# Pairing a minibinder with a strand and loop of a DUF4136 protein

An exposed β-strand lined with nonpolar residues poses a double chemical problem: its backbone needs hydrogen-bond partners, while its side chains need shelter from water. Here such a strand lay among flexible-looking loops and charged residues on a DUF4136 domain-containing protein from Gammaproteobacteria, and the binder was a 69-residue miniprotein. All structures and binding effects below are computed estimates that only experiment could confirm.

Target sequence: MITRYHLTALISGLTLLLSVPVNSQVFPRGNGLSLSGVNQFDLYVQLSDWQDINADQTEFRRQALEALATRLASVGITRRSASRDYLLCNVRATQSNGLVAYTTTPEYWNLRSTDVHTLLWQNEAIAIVDQAEFSTELVASACADHIMAEWSKWNPAT

Starting binder: QLTRRELLELLLEEFLKRLPKDADVSVSSSSSDDRFEYIVRYKRDGRDYEAILSASKNTVTLTTRERDN

Structure prediction before any mutation:
């Protein structure tokens, strides 16, 4: 049974996710970004606003991180825990009416000193899928594909 | 109870409401066997952007990017 309250909840979740037009254009390429010749950086996944998602958050994050690492390795980018650069994949998700609405916000950071983290690049996408289709692979692919598209601009095929 | 096409149109409406009034918006559409898309071209802060809103059988997406001229 679908009611107006369920549709309102989904619309509200979409509204929270629709902050993208202001933020998605702030730092497509921040000051100091260079991905030329980059073949390793660290990786993190953070899950926020995990509302009514029927999946264990700790296990989902672990699996998404593994999938992210695997997908980046396919273009020769390896995870390195000692790197000063890292990609943080931020995910927000909510479920209503058999649908999952989520954002993926990949952020590329440089740790300049112990307490100084500089955001060098970010992007954002919104997706809505059937509940049964929501998966760690979808989340990981969204984050990976954005950074891989940017990385390719710095590293054209030879 | 919304179809993927109707959900896409709701998302389009909400996206357009968030654009500035002077965004010089144009909207085009395309369709293929299993996919319907809106392409929204707009200006913001002196830069040209496009948003690709896509609906297929299982998914609805919105992605933005800065356009190259």
């Amino acid at each position: 049974m679908i009611t107006r309250y369920h549709l309102t909840a989904l619309i509200s979740g979409l509204t929270l996710l629709l902050s993208v037009p202001v933020n998605s254009q702030v730092f497509p390429r921040g000051n100091g970004l260079s991905l030329s010749g980059v073949n390793q950086f660290d990786l993190y996944v953070q899950l926020s606003d995990w509302q009514d998602i029927n999946a264990d958050q700790t296990e989902f994050r672990r699996q998404a991180l593994e999938a992210l690492a695997t997908r980046l390795a396919s273009v020769g980018i390896t995870r390195r825990s000692a790197s000063r650069d890292y990609l943080l994949c931020n995910v927000r998700a909510t479920q209503s009416n058999g649908l999952v609405a989520y954002t993926t916000t990949p952020e590329y950071w440089n740790l300049r000193s112990t307490d100084v983290h500089t955001l060098l690049w970010q992007n954002e996408a919104i997706a809505i899928v059937d509940q049964a289709e929501f998966s760690t692979e979808l989340v990981a692919s969204a984050c990976a594909d954005h950074i891989m598209a940017e990385w390719s601009k710095w590293n054209p095929a030879t | 109870q919304l179809t993927r096409r109707e959900l896409l149109e709701l998302l389009l409406e909400e996206f357009l409401k968030r654009l500035p009034k002077d965004a010089d918006v144009s909207v085009s559409s395309s369709s293929s066997d299993d996919r319907f898309e809106y392409i929204v071209r707009y200006k913001r802060d002196g830069r040209d952007y496009e948003a690709i809103l896509s609906a297929s059988k299982n998914t609805v997406t919105l992605t933005t990017r800065e356009r190259d001229n």

At the start, the binder's fourth strand paired with the target strand, Val60 hydrogen-bonding to target Ile128 and Leu62 to target Ile126, backbone to backbone. From the binder's helix, Arg4 formed a salt bridge with target Asp130, while Leu10 and Arg18 rested on target Ile11 and Leu18. Each variant was compared with its parent sequence, meaning the best design up to that point, and swaps always refer to the binder.

## The helix and the sheet beside it

The first variant, R4N/E14T/R65N/E66H, appeared strongly detrimental to predicted binding. No reliable complex could be modelled. Asparagine lacks the charge with which Arg4 engaged target Asp130, but Glu14 and Glu66, which grazed target Thr15 and Pro28, changed too, so no single swap could be blamed.

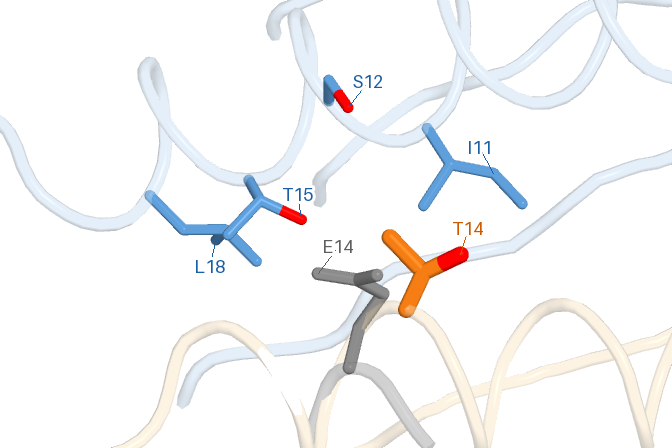
E14T near target Ile11, Thr15 and Leu18, with the old side chain gray, the new one orange and target residues blue, as in all the close-ups. Only one of the repeated predictions is pictured each time, with dashes for its possible hydrogen bonds; the text goes by what most predictions agree on, which may be fewer bonds.

For Y49Q, the computed result was weaker binding. Neither residue at this third-strand position held a steady contact with the target, and binder Glu66 and Asp68 even gained salt bridges to target Arg29 and Lys153. The contacts did not explain the loss.

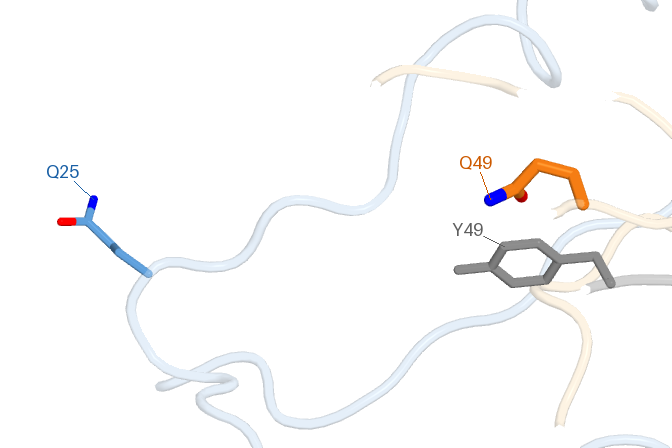
Y49Q shown with target Gln25.

Against the parent sequence, R4K/L11F/Y49Q/R65K sharply lowered predicted affinity. The binder no longer settled into a dependable position. Both lysines preserved positive charge, and Leu11, Tyr49 and Arg65 had lacked steady target contacts. Y49Q had already been unfavorable alone, though it need not account for the whole decline.

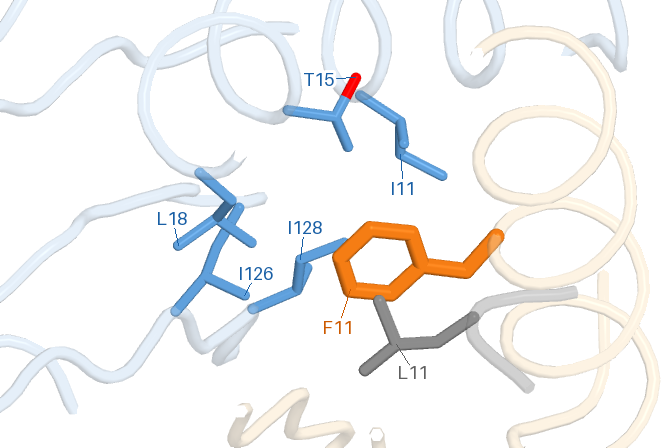
L11F among target Ile11, Leu18, Ile126 and Ile128.

With L2R/L11F/E14Q/R18N, modelled binding weakened greatly. The docking became uncertain. Binder Leu2 had rested on target Leu7, and Arg18 on target Leu18. Putting a charge at the former and shortening the latter plausibly spoiled nonpolar packing, although the swaps were not separated.

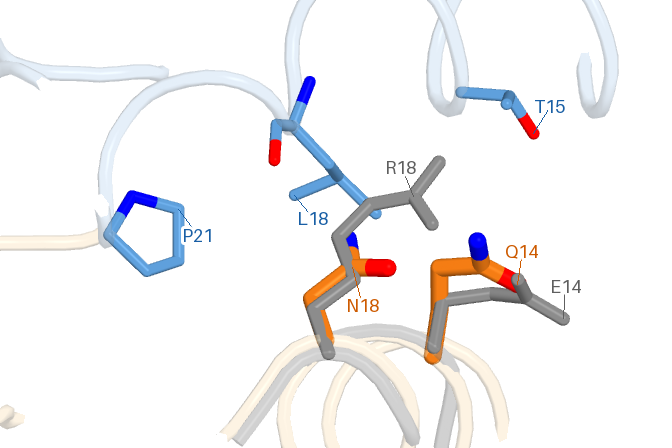
R18N and E14Q laid onto the earlier design's pose, near target Thr15, Leu18 and Pro21.

R4E/L10F/E14R/F15H likely made a much looser binder than the parent sequence. Again, no trustworthy arrangement emerged. Glu4 would be expected to repel target Asp130, while the other swaps altered the helix face lying against target Ile11, Thr15 and Leu18.

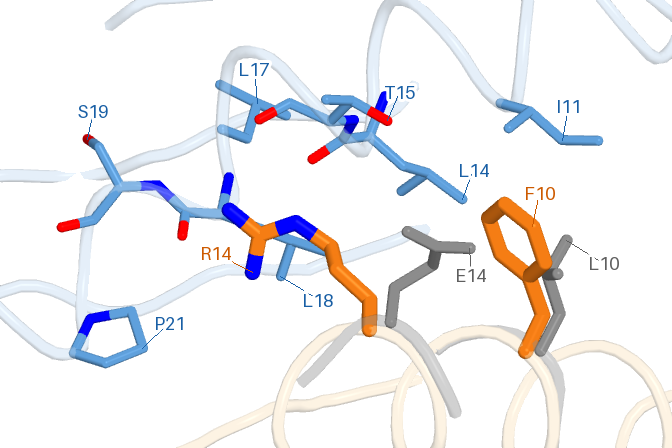
E14R and L10F laid onto the earlier design's pose, near target Ile11, Leu14, Thr15 and Leu18.

## The paired strands

Introduced into this binder, Y49K/L62I/R65Y was a large setback for predicted binding. The complex could not be placed with confidence. Of the replaced residues, only Leu62 had steadily engaged the target, through its backbone bond to Ile126. Isoleucine branches closer to the backbone and might fit differently, but its companions obscured its effect.

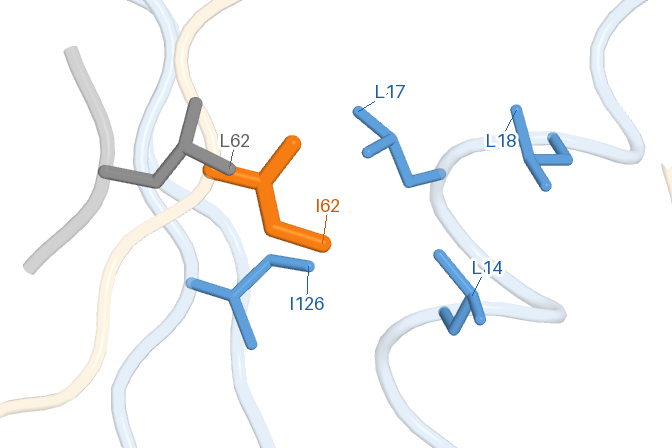
L62I beside target Leu14, Leu17, Leu18 and Ile126.

L62E alone appeared highly detrimental to computed binding. It left no well-defined complex. Glutamate can make the same backbone hydrogen bond as leucine, so the likely problem was its side chain, a carboxylate brought into the nonpolar surroundings of target Ile126.

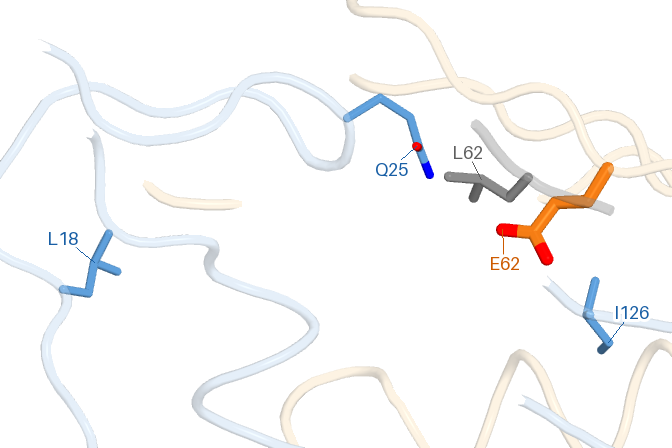
L62E with target Leu18, Gln25 and Ile126.

Much weaker binding was computed for N58D/T59N/V60S. No convincing binding mode survived. Asn58 had lain against target Glu133, Thr59 against Val129, and Val60 against Ile128. Aspartate would bring like charges together, and serine would remove a nonpolar, strand-favoring side chain; either might have contributed.

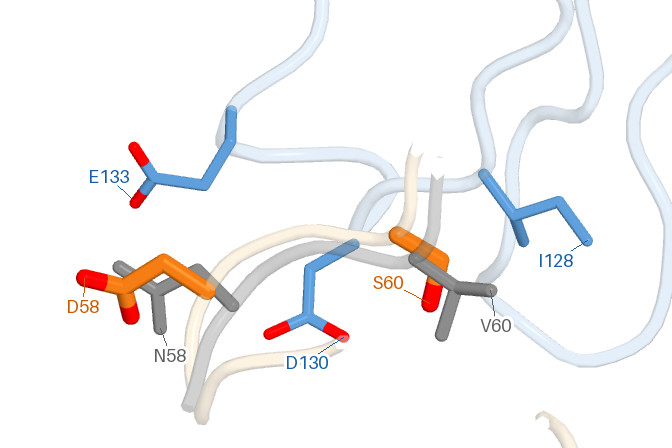
V60S and N58D laid onto the earlier design's pose, with target Ile128, Asp130 and Glu133.

Relative to the parent sequence, L62A steeply lowered predicted affinity. The pairing with target Ile126 could no longer be modelled reliably. Alanine adds no charge, so together with L62E this suggested that position 62 needed leucine's nonpolar bulk, whether to cover the target or to support the binder's own fold.

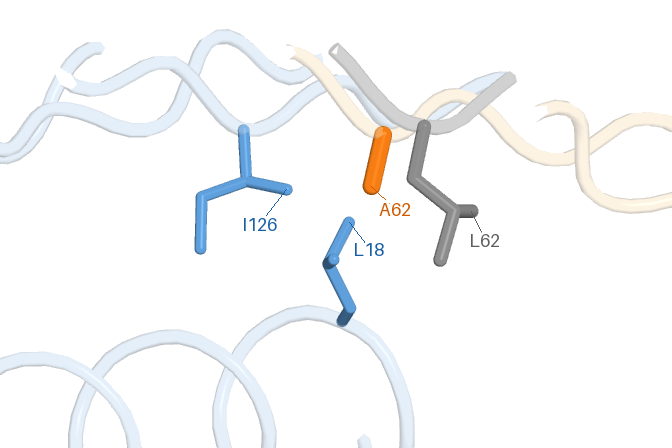
L62A next to target Leu18 and Ile126.

With Q1I/L11F/N58K/V60M, predicted binding fell substantially. The binder's placement was again unresolved. Methionine replaced the β-branched Val60 that paired with target Ile128, which might have unsettled the strand, but changes to the helix and loops came with it.

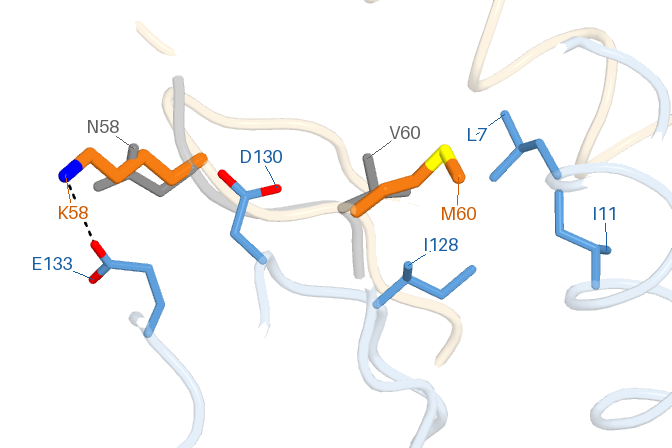
V60M and N58K near target Ile128, Asp130 and Glu133.

Q1S/N58K/T59S was predicted to make a far tighter binder, and it became the parent sequence. The binder shifted on the target. Ser1, like Gln1, made no steady contact, and Lys58 and Ser59 only brushed the target strand around Ile128 and Val129, giving up the earlier packing on Glu133 and Val129.

The gains lay elsewhere: binder Leu11 settled on target Ile126, Tyr49 met target Pro28, and Thr64 formed a backbone hydrogen bond to target Asn123. Lysine suits the neighborhood of target Asp130 and Glu133, but the benefit probably came from the repositioning, and no swap could be credited individually.

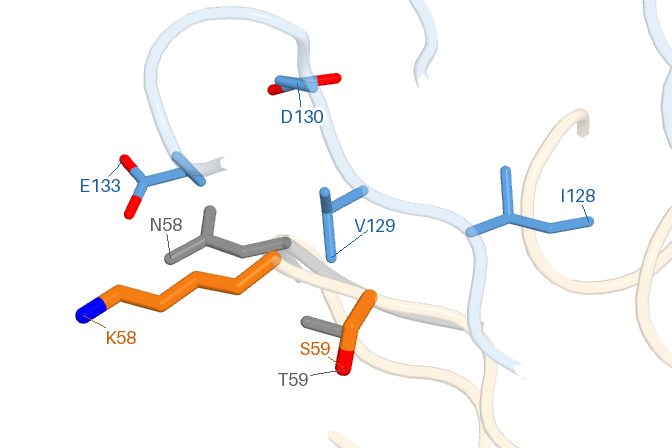
N58K and T59S alongside target Ile128, Val129, Asp130 and Glu133.

## Around the target's Val26 loop

In this new background, F15M was a major setback for modelled binding. Binder Phe15 had packed against target Val26, whereas methionine lay against target Leu18. The contacts just gained by binder Leu11, Tyr49 and Thr64 disappeared, which a new salt bridge from binder Glu13 to target Arg4 did not offset. The rigid ring seemed to help hold that arrangement together.

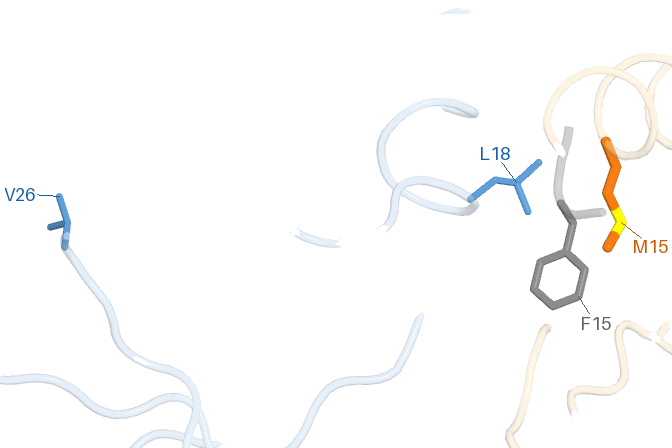
F15M with target Leu18 and Val26.

R44Y appeared beneficial to predicted binding and was carried forward. On the binder's second strand, Arg44 had lain across target Gln25 and Phe27; tyrosine packed on Val26 instead. Binder Pro20 also came against target Ser24 and Val26, and binder Arg18 gained a backbone-to-backbone hydrogen bond with Gln25. An aromatic face probably suited this nonpolar loop better than a charged side chain.

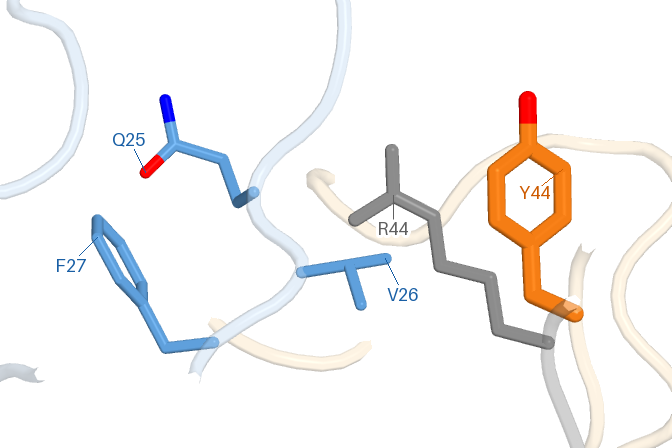
R44Y against target Gln25, Val26 and Phe27.

The computation for T64N gave much weaker binding. Asparagine kept the fourth strand's packing on target Phe27 but lost the hydrogen bond to Asn123. The binder moved, and the loop contacts of its Arg18 and Pro20 were lost as its helix picked up target Ile11 and Thr15. In this parent sequence, threonine apparently helped maintain the more favorable position.

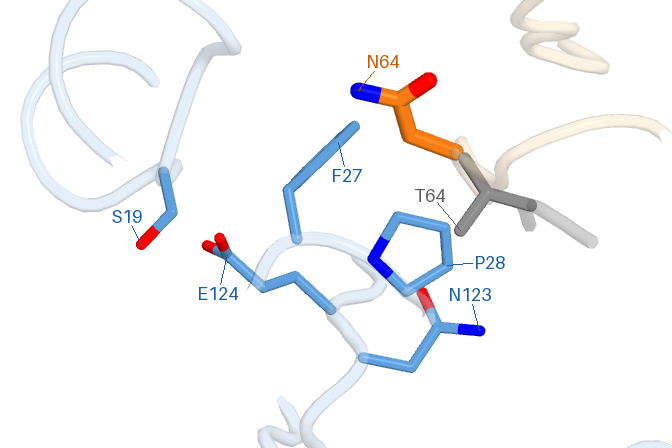
T64N near target Phe27, Pro28, Asn123 and Glu124.

Compared with the parent sequence, R18M lowered predicted affinity. Methionine packed on target Leu18, but the backbone hydrogen bond that binder Arg18 had made with target Gln25 was gone. Because that bond did not use the side chain, arginine presumably helped indirectly, by positioning the helix against the loop.

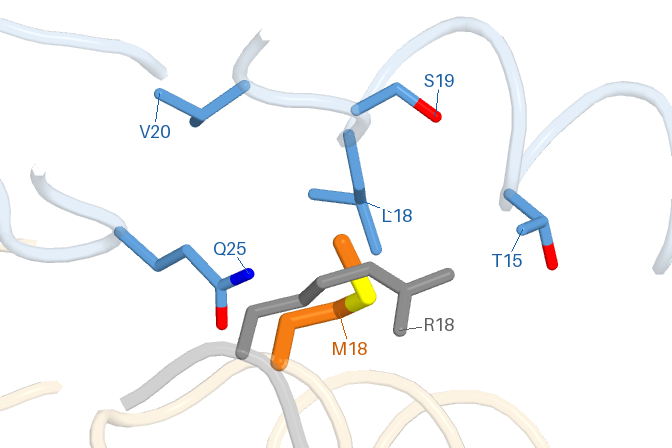
R18M among target Thr15, Leu18, Val20 and Gln25.

## Nonpolar packing and the interface rim

With L11F/E14V/L62Y, computed binding deteriorated badly. Yet Phe11 kept its contacts with target Leu14 and Ile126 and added Ile128, Val14 packed on target Leu18, and Tyr62 retained both the backbone bond and the packing with Ile126. The contacts offered no explanation, though crowding by the larger rings was possible.

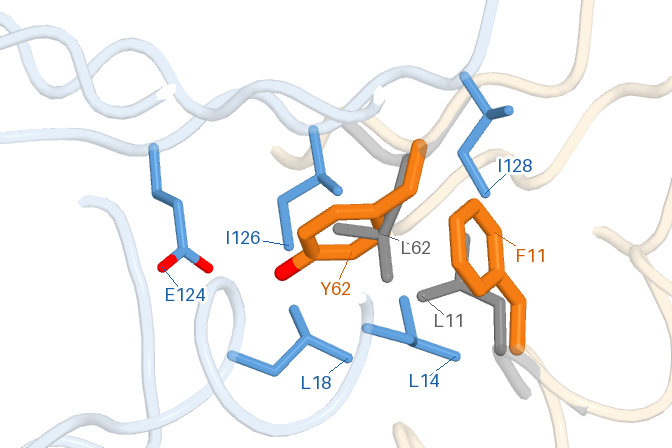
L62Y and L11F with target Leu14, Leu18, Ile126 and Ile128.

Y42W was expected to make a much looser binder than the parent sequence. Tryptophan still touched target Val26 from the second strand, as tyrosine had. However, binder Leu11 lost target Ile126 and binder Arg18 lost its bond to Gln25, while the helix gained contacts with target Leu7 and Ile11. The larger ring may have displaced the surrounding interface.

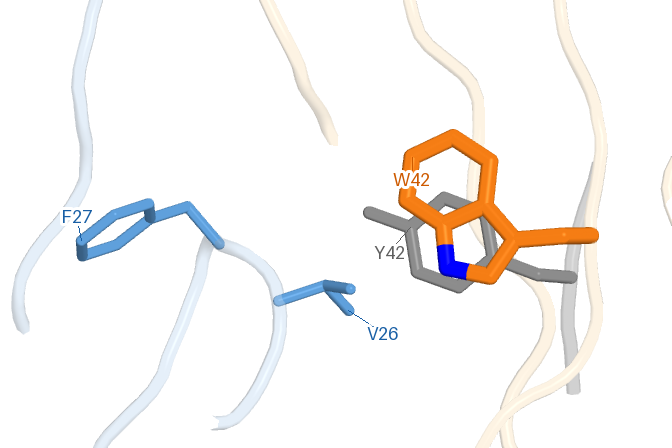
Y42W beside target Val26 and Phe27.

Introduced together, R4K/Y49F/K57P/T64N was an improvement for predicted binding, and it became the parent sequence. Lys4 preserved the salt bridge to target Asp130, and Phe49 covered target Val26, Phe27 and Pro28 as tyrosine had. Pro57 only grazed Asp130, while neighboring binder Lys58 gained packing on target Glu133. Binder Leu2 and Leu10 released target Leu7 and Ile11.

This time Asn64 kept both the Phe27 packing and the backbone hydrogen bond to target Asn123, and added a bond to the backbone of target Glu124. Since T64N alone had been strongly unfavorable, its effect evidently depended on its companions, and the gain belonged to the combination.

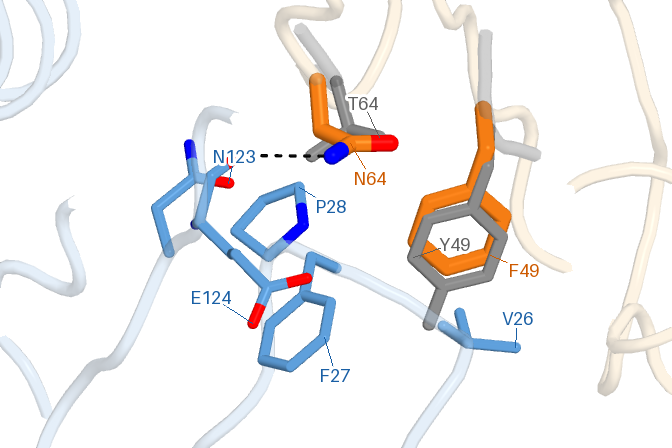
T64N and Y49F with target Val26, Phe27, Pro28, Asn123 and Glu124.

D68N appeared inconsequential for predicted binding, so the parent sequence was retained. Near the binder's C-terminus, Asp68 had only brushed target Lys153, and asparagine made no steady contact. Binder Arg47 gained a hydrogen bond to the backbone of target Gly30, without evident benefit. The charge at position 68 seemed to matter little.

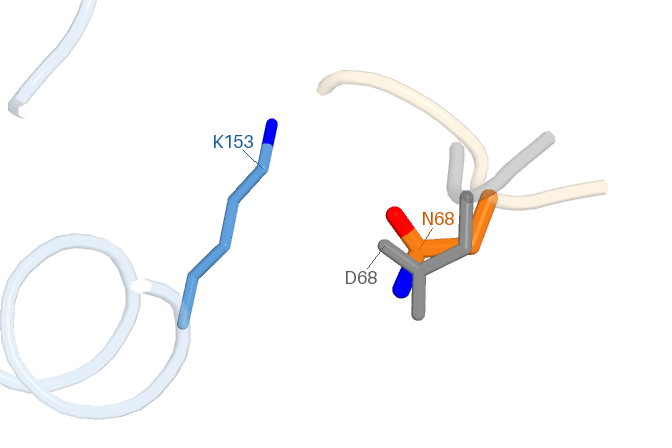
D68N near target Lys153.

## What the target wants from a binder

The best design carried Q1S/R4K/R44Y/Y49F/K57P/N58K/T59S/T64N. It had a confidently modelled interface and was predicted to bind far better than the starting binder.

Final binder: SLTKRELLELLLEEFLKRLPKDADVSVSSSSSDDRFEYIVRYKYDGRDFEAILSASPKSVTLTNRERDN

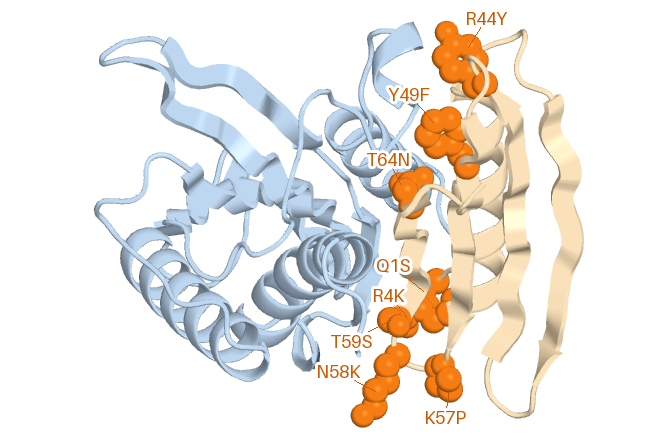
The whole final complex, with the target pale blue, the binder pale orange and side chains that differ from the start as orange spheres.

The predictions favored a paired strand supported by well-fitted nonpolar side chains. Binder Val60 and Leu62 bonded to the backbones of target Ile128 and Ile126, which binder Leu7 and Leu11 covered from the helix. Leucine was preferred at position 62, where charge or truncation was costly. Every variant containing L11F also fared poorly, although that swap was never tested alone.

At the target's Val26–Pro28 loop, the models favored aromatic residues: binder Phe15, Tyr42, Tyr44, and Phe or Tyr at 49, joined by Pro20 and with Arg18 alongside. At the edges, positive side chains at binder positions 4 and 58 met target Asp130 and Glu133. Binder Asn64 bonded to target Asn123 and Glu124, but was favored only with its accompanying swaps.

The predictions argued against losing the ring at position 15, enlarging the one at 42, or replacing Arg18 with methionine. They also gave little reason to chase extra peripheral contacts at the expense of the strand and the Val26 loop, which the favored designs held together.